Designing a minibinder for a YlmC/YmxH family sporulation protein

The target is a bacterial sporulation protein of the YlmC/YmxH family.

Target sequence: MGCSINELKSKEVINVSDGKRLGFVKDIEVDTDDARLLAITVPGEGGIFARGRDIKIPWACIEHIGDDLIIVNMKNLTPRN

Starting binder sequence: SPPGGPFIPAKLIENDDGSKSLRIYDSPDDKSDYDTYLRDPDKDDPNILRAPVFLEDEGKKIAALVKRDLKNKTLTISFVSVEEALNQ

Backbone model:
């Protein structure tokens, strides 16, 4: 399933390992040799402070790109409490 | 920015193995690659080139800051407001 860059920006990223909402895609990283998408970057858990700390999510951690959501699996991203 | 200079056609495509690729074309007005639109290397690292651009995807212009890392062979696209891109 393909999607446009604008559609990708509009999807919310959810980490299934801890259930946290990681926000929306800020950056896309691409390999210049083969043009492959290597990673996306989302805001960290400091969103109340405008930006928080950015989290880089490698392509291997993206499990599904749906209509409204991007499902990732990032272990130990944050402690539960 | 010159007419056509900062506007770079870009399209996200899905590969047969489920991965995604970002296809970036040369300027619509000539065949030079997008490297001709990048500014001088970052003063702290000569392998880093940066530029504000407008990506065009399906007729929609998307303001971005592009960072090319020549050593690691990566291109990073950071989405920004139109105002932020124009102030670069």
């Amino acid at each position: 399933m393909g999607c446009s860059i604008n559609e990708l920006k509009s999807k919310e990223v959810i980490n299934v390992s801890d259930g946290k909402r990681l926000g929306f895609v800020k950056d896309i990283e691409v390999d210049t040799d083969d043009a492959r998408l290597l990673a996306i970057t989302v805001p960290g858990e400091g969103g109340i402070f405008a930006r928080g700390r950015d989290i880089k999510i490698p392509w291997a951690c993206i499990e599904h790109i749906g209509d409204d959501l991007i499902i990732v699996n990032m272990k130990n991203l944050t402690p539960r409490n | 920015s010159p007419p056509g200079g900062p506007f770079i056609p870009a399209k996200l495509i899905e590969n047969d193995d489920g991965s995604k690729s970002l296809r970036i074309y040369d300027s619509p007005d000539d065949k030079s690659d997008y490297d001709t639109y990048l500014r001088d290397p970052d003063k702290d690292d000569p392998n880093i080139l940066r530029a504000p651009v407008f990506l065009e995807d399906e007729g929609k212009k998307i303001a971005a800051l592009v960072k090319r890392d020549l050593k690691n062979k990566t291109l990073t696209i950071s989405f920004v407001s139109v105002e932020e891109a124009l102030n670069q």

All structures and binding changes here are computer predictions, not measurements.

How does Ile77Trp alter the way the binder is predicted to recognise the target? Result: Recognition worsens sharply. Ile77, in the binder's sixth strand, makes a backbone hydrogen bond with target Ile28. With tryptophan, the model finds no reliable binding arrangement. The large ring may not fit where the two backbones pair, so the starting design stays.

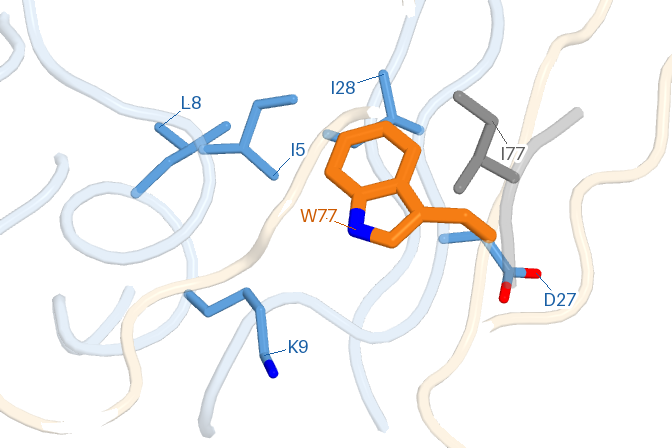
Ile77Trp overlaid on the earlier pose near target Ile5, Asp27 and Ile28, with the old side chain gray, the new one orange and target residues blue. Dashes in these pictures mark polar contacts in a single prediction; the text goes by what most predictions agree on, which may be fewer bonds.

Would you expect Lys11Met/Ser21His/Lys73Asn to destabilise the complex? Result: Yes, the prediction is much less stable. Lys11, in the first strand, only grazes target Ile5, and Ser21, in the second, rests against target Ala35. Lys73, in the sixth, hydrogen-bonds to target Thr32 and forms a salt bridge with target Asp33. Neutral asparagine cannot supply that charge, but the variant has no dependable pose, and any of the substitutions could be responsible.

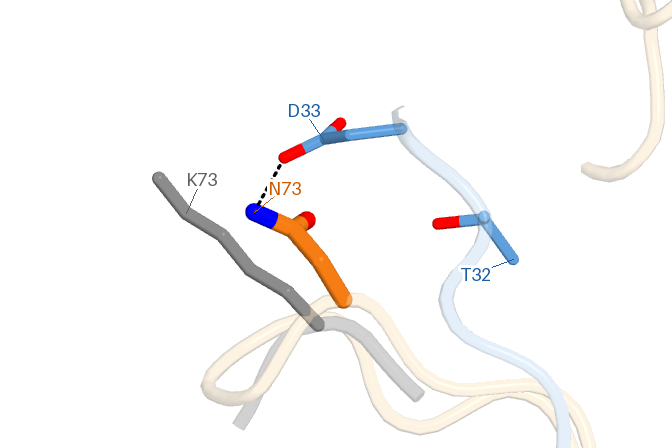
Lys73Asn beside target Thr32 and Asp33.

What is the predicted binding verdict on Lys11Val/Arg68Lys/Thr76Arg? Result: Unfavorable, with much weaker binding. Besides Lys11, this replaces Arg68, a fifth-strand residue touching target Thr32, and Thr76, a sixth-strand residue touching target Asp27. Arginine might seem a natural partner for that aspartate, yet the model cannot place this variant with confidence, which leaves the cause open.

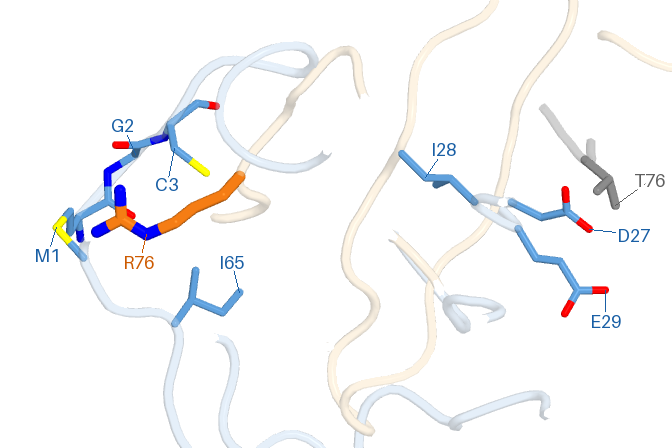
Thr76Arg overlaid on the earlier pose near target Asp27, Ile28 and Glu29.

In the model, does Ala10Ile/Tyr37Trp/Lys60Asp tighten or loosen the complex? Result: It tightens the complex greatly, and all three substitutions are carried forward. In the first strand, Ala10 grazes target Ile5, whereas Ile10 lightly touches target Val30 and Ala35. Position 37, in the third strand, has no lasting target contact in either form, and position 60, in the fifth, gives up its contact with target Asn6.

The binder also shifts. Its loop residue Pro6 takes over from Lys20, bonding to the backbone of target Leu37 and packing against that residue and target Trp59, while binder Ser21 leaves target Ala35. Seating a rigid, nonpolar proline on this hydrophobic patch may explain the gain, but no single substitution can be credited.

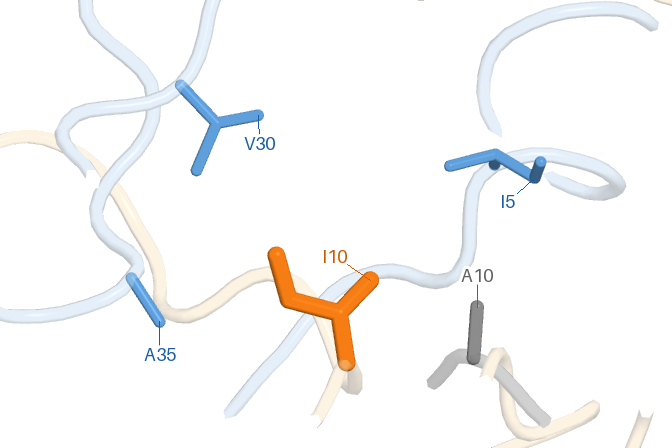
Ala10Ile near target Ile5, Val30 and Ala35.

Is Ile10Lys/Ile62Val/Leu75Met predicted to outperform the best design so far? Result: No, it underperforms by a wide margin. Lys10 makes a backbone hydrogen bond with target Ile5. Val62, in the fifth strand, touches target Asn6 as well as Lys9, and Met75, in the sixth, adds packing to the existing backbone bond with target Val30. However, the binder shifts and its Pro6 loses target Leu37 and Trp59, which may outweigh the new contacts.

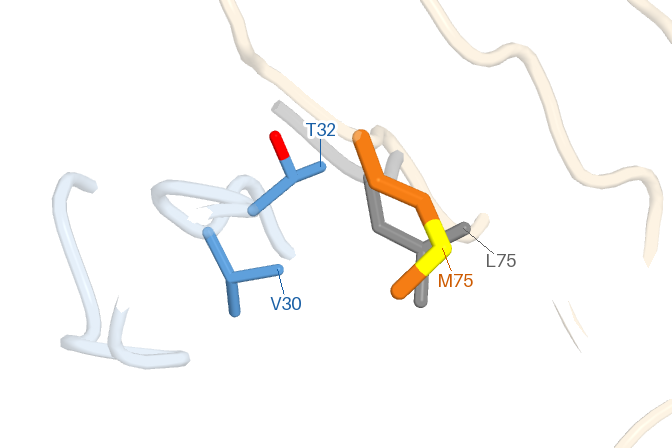
Leu75Met beside target Val30 and Thr32.

How does Pro6Asn/Arg68Lys/Lys73Gln alter predicted recognition? Result: Recognition becomes far worse. Lys68 sits more firmly on target Thr32, and Gln73 hydrogen-bonds to that threonine but lacks the salt bridge to target Asp33. Polar Asn6 keeps none of proline's contacts. As the pose moves, binder Phe7, Ile8 and Pro9 let go of target Cys3, Val30 and Ser4, respectively. Release of this N-terminal loop is a plausible cause, though the substitutions are not tested separately.

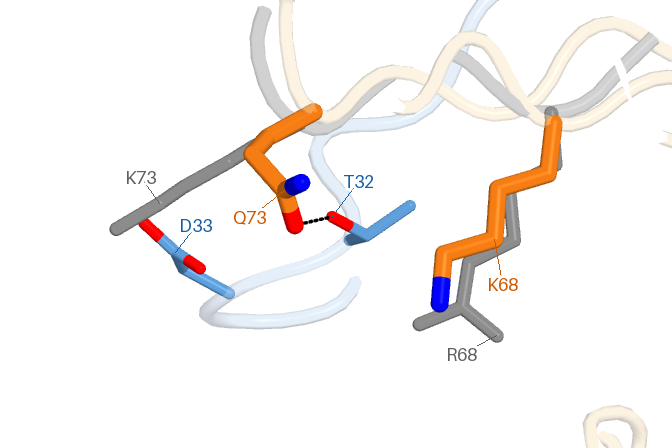
Lys73Gln and Arg68Lys near target Thr32 and Asp33.

Would you expect Asp33Glu to destabilise the complex? Result: Yes, the complex is predicted to be less stable. This binder loop position has no persistent contact with the target before or after, and the substitution keeps the negative charge while lengthening the side chain. The contacts do not explain the loss.

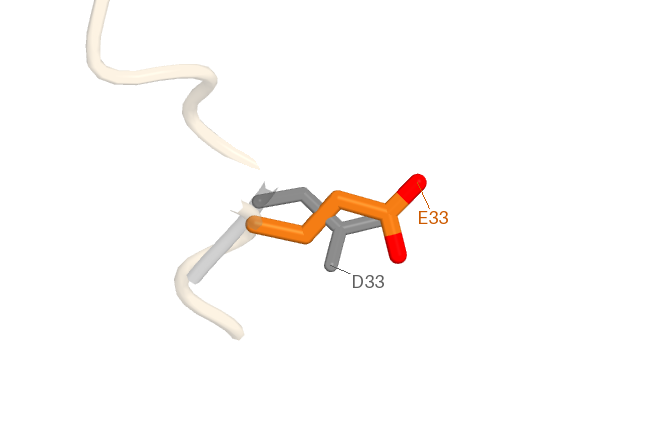
Binder Asp33Glu, with no target residue close enough to draw.

What is the computed binding verdict on Lys61Ile? Result: Unfavorable, with weaker binding. Neither the charged lysine nor the hydrophobic isoleucine engages the target from this fifth-strand position. Neighbouring binder Ile62 gains a contact with target Asn6, which does not account for the decline.

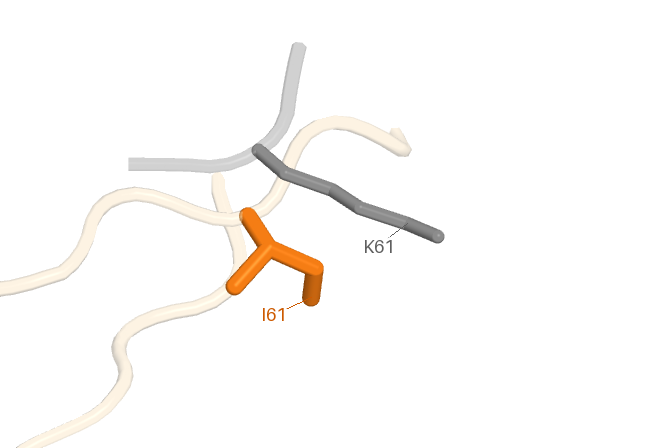
Lys61Ile, with no target residue close enough to draw.

Does Gly5Trp/Pro6Thr/Ile77Trp tighten or loosen the modelled complex? Result: It loosens the complex greatly. Loop residue Gly5 brushes target Arg36, Leu37 and Trp59, but neither Trp5 nor Thr6 holds on to the target. Trp77 keeps the backbone bond to target Ile28 while losing isoleucine's packing on target Ile5. The binder shifts, its Phe7 and Ile8 lose their backbone bonds, and its Lys20 returns to target Leu37 and Trp59. Ile77Trp is harmful alone in the starting design, so the loop substitutions need not bear all the blame.

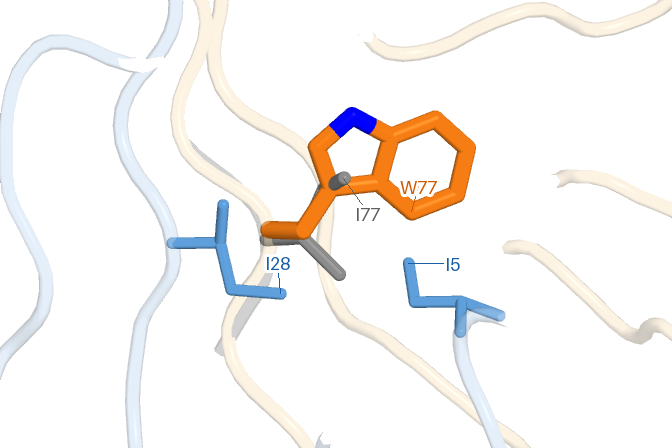
Ile77Trp near target Ile5 and Ile28.

Is Ile8Phe/Lys73Asn/Thr74Asn predicted to bind better than the best design so far? Result: No, it does far worse. Loop residue Ile8 packs between target Val30 and Leu37 and bonds to the backbone of target Ala35, all of which Phe8 loses. Asn73 keeps only part of the bonding to target Thr32 and no salt bridge, while Asn74, in the sixth strand, adds a hydrogen bond to target Glu29. The binder docks differently. An aromatic ring may fit poorly at position 8, but this variant cannot isolate that effect.

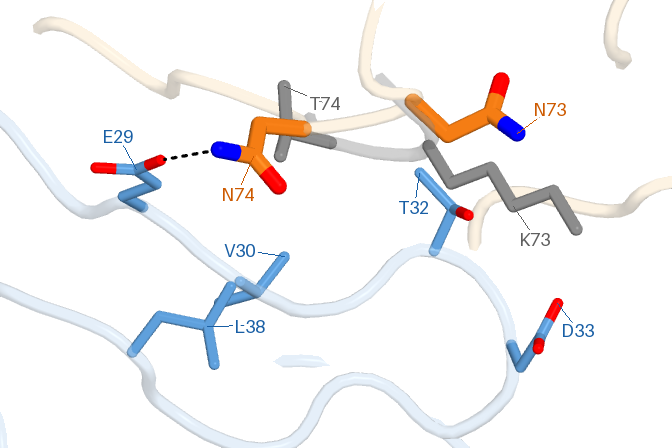
Lys73Asn and Thr74Asn near target Glu29, Thr32 and Asp33.

How does Ile10Leu alter recognition in the model? Result: Recognition worsens. Leucine packs on target Ala35, which isoleucine only grazes. Binder Pro6 and Ile8 gain contact with target Cys3, but binder Pro9 leaves target Ser4 and binder Leu12 leaves target Thr32. The two side chains are the same size, so isoleucine's branching next to the backbone, which suits strands, may position its neighbours better.

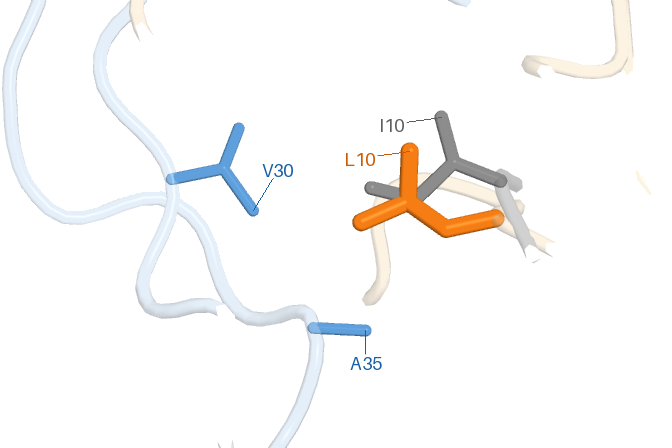
Ile10Leu near target Val30 and Ala35.

Would you expect Arg39Met to destabilise the complex? Result: No, it is predicted to stabilise it, and the substitution is carried forward. This binder loop position makes no regular target contact with either side chain. Elsewhere, binder Phe7 gains a backbone bond with target Met1, Ile8 packs on target Ile5, and Ile10 settles against target Ala35. The benefit seems indirect, perhaps through better seating of the binder's N-terminal segment.

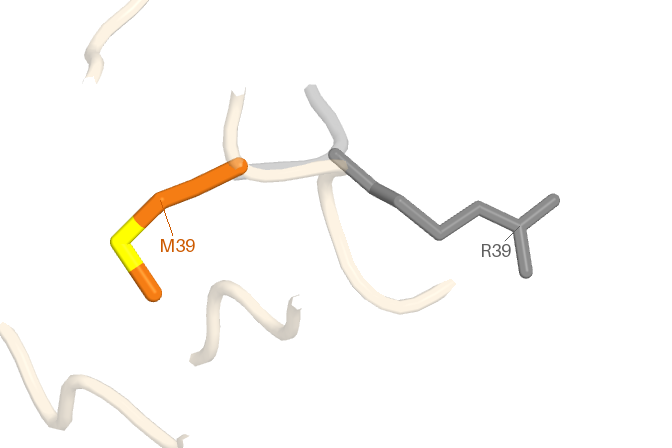
Arg39Met, with no target residue close enough to draw.

What is the predicted binding verdict on Phe7Ile/Ile77Glu/Phe79Leu? Result: Unfavorable, with far weaker binding. Phe7 bonds to the backbones of target Met1 and Cys3 and rests on target Ala35. Ile77 packs on target Ile5. Phe79, in the sixth strand, covers target Ile5, Lys9, Val25, Lys26 and Ile28 and bonds to the backbone of that Lys26. The variant yields no trustworthy pose. Placing glutamate's charge against a hydrophobic surface is probably costly, though the other substitutions may contribute.

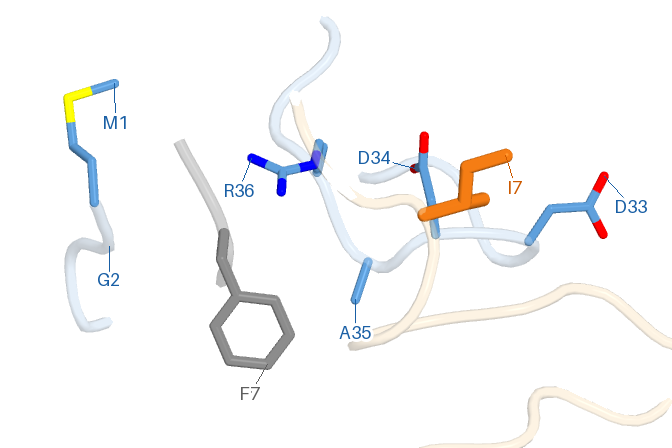
Phe7Ile overlaid on the earlier pose near target Met1, Gly2 and Ala35.

In the model, does Leu75His/Ile77Trp/Phe79Ile tighten or loosen the complex? Result: It loosens the complex severely. These alternating sixth-strand residues make backbone bonds with target Val30, Ile28 and Lys26, respectively, and the model cannot settle on a pose once they are replaced. Backbone pairing needs side chains that fit alongside it, and Trp77 is again a suspect, with the roles of His75 and Ile79 unresolved.

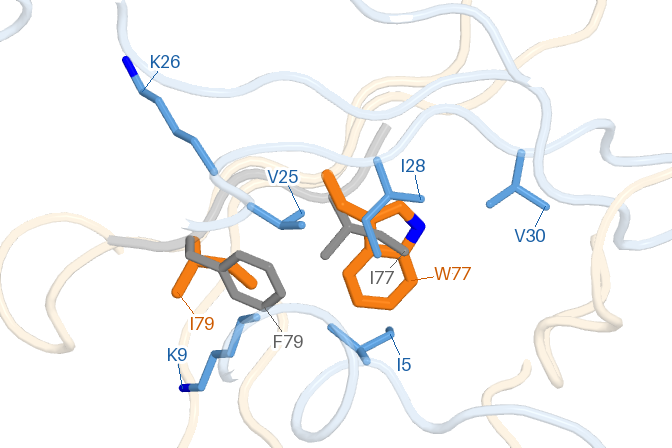
Phe79Ile and Ile77Trp overlaid on the earlier pose near target Ile5, Lys26, Ile28 and Val30.

Is Asp57Glu predicted to outperform the best design so far? Result: No, they perform alike, so aspartate stays. Asp57, in the fourth strand, lies against target Asn6, while the longer glutamate just skims it. The charge is preserved, and this contact appears to matter little.

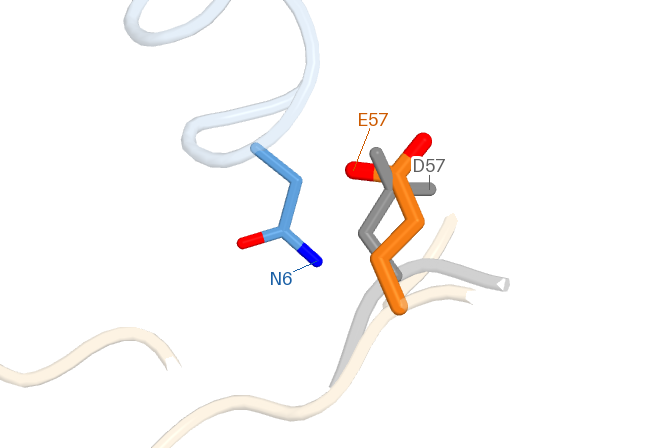
Asp57Glu beside target Asn6.

How does Phe79Met alter predicted recognition? Result: Recognition is essentially unchanged, and phenylalanine stays. Methionine keeps the backbone bond to target Lys26 and packs on target Lys9 and Lys26, but loses target Ile5, Val25 and Ile28. Binder Ile62 also leaves target Asn6. A flexible hydrophobic side chain apparently suffices here as long as the strands remain paired.

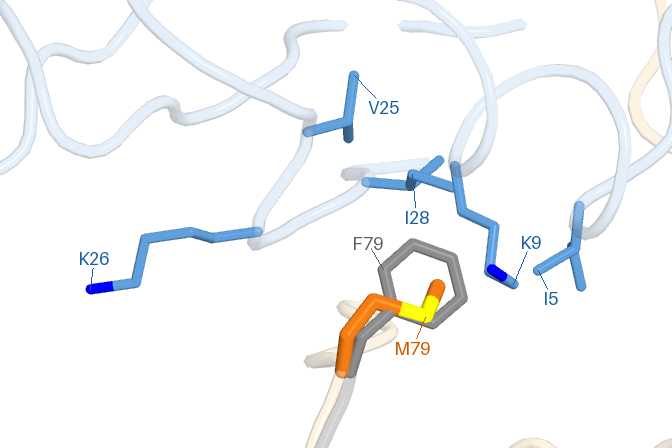
Phe79Met near target Ile5, Lys9, Val25, Lys26 and Ile28.

Would you expect Lys73Arg to destabilise the complex? Result: No, predicted stability stays about the same, and lysine is kept. In the best design so far, Lys73 still hydrogen-bonds to target Thr32 but no longer forms the salt bridge with target Asp33. Arginine keeps the hydrogen bonds and restores the bridge, suggesting that this charge pair adds little.

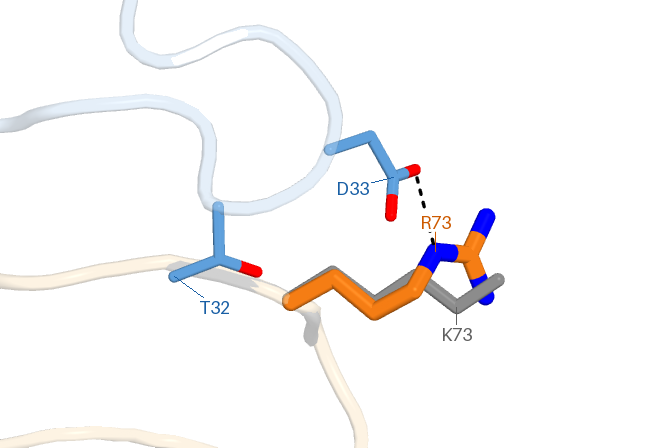
Lys73Arg beside target Thr32 and Asp33.

The best design overall carries Ala10Ile/Tyr37Trp/Arg39Met/Lys60Asp. It is predicted to bind far better than the starting design, with a confidently modelled interface.

Final binder sequence: SPPGGPFIPIKLIENDDGSKSLRIYDSPDDKSDYDTWLMDPDKDDPNILRAPVFLEDEGDKIAALVKRDLKNKTLTISFVSVEEALNQ

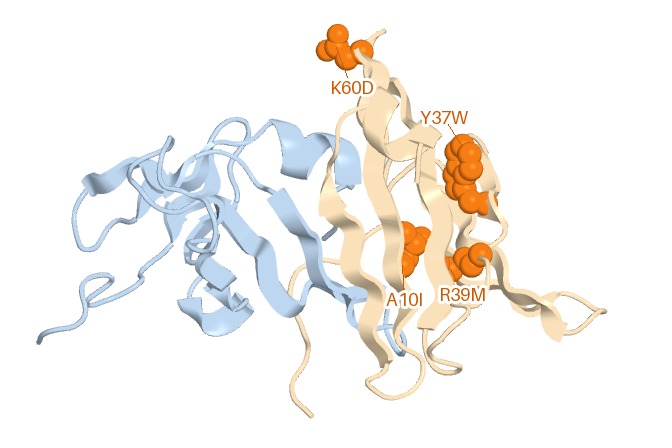
The final complex, with the target pale blue, the binder pale orange and side chains that differ from the start shown as orange spheres.

For this target, the predictions favor two main contact regions. One is a paired strand, with binder positions 73, 75, 77 and 79 bonding to the backbones of target Thr32, Val30, Ile28 and Lys26. Lysine or arginine serves at 73, leucine is retained at 75, isoleucine is preferred to tryptophan at 77, and phenylalanine or methionine suits 79.

The other is the binder's N-terminal segment, where the favored designs use nonpolar side chains. Pro6 lies on target Leu37 and Trp59, Phe7 on target Ala35, and Ile8 among target Ile5, Val30 and Leu37, and all three also make backbone bonds. Their importance is inferred from contacts and combined substitutions, whereas the preference for isoleucine over leucine at 10 is tested directly.

The predictions argue against bulk at binder position 77, and more tentatively against charge at 10 or 77 and against anything that dislodges the N-terminal loop. Away from the interface, they favor Met39, Asp33 and Lys61 in the binder over the alternatives tried, so even positions that do not touch the target should be changed with care.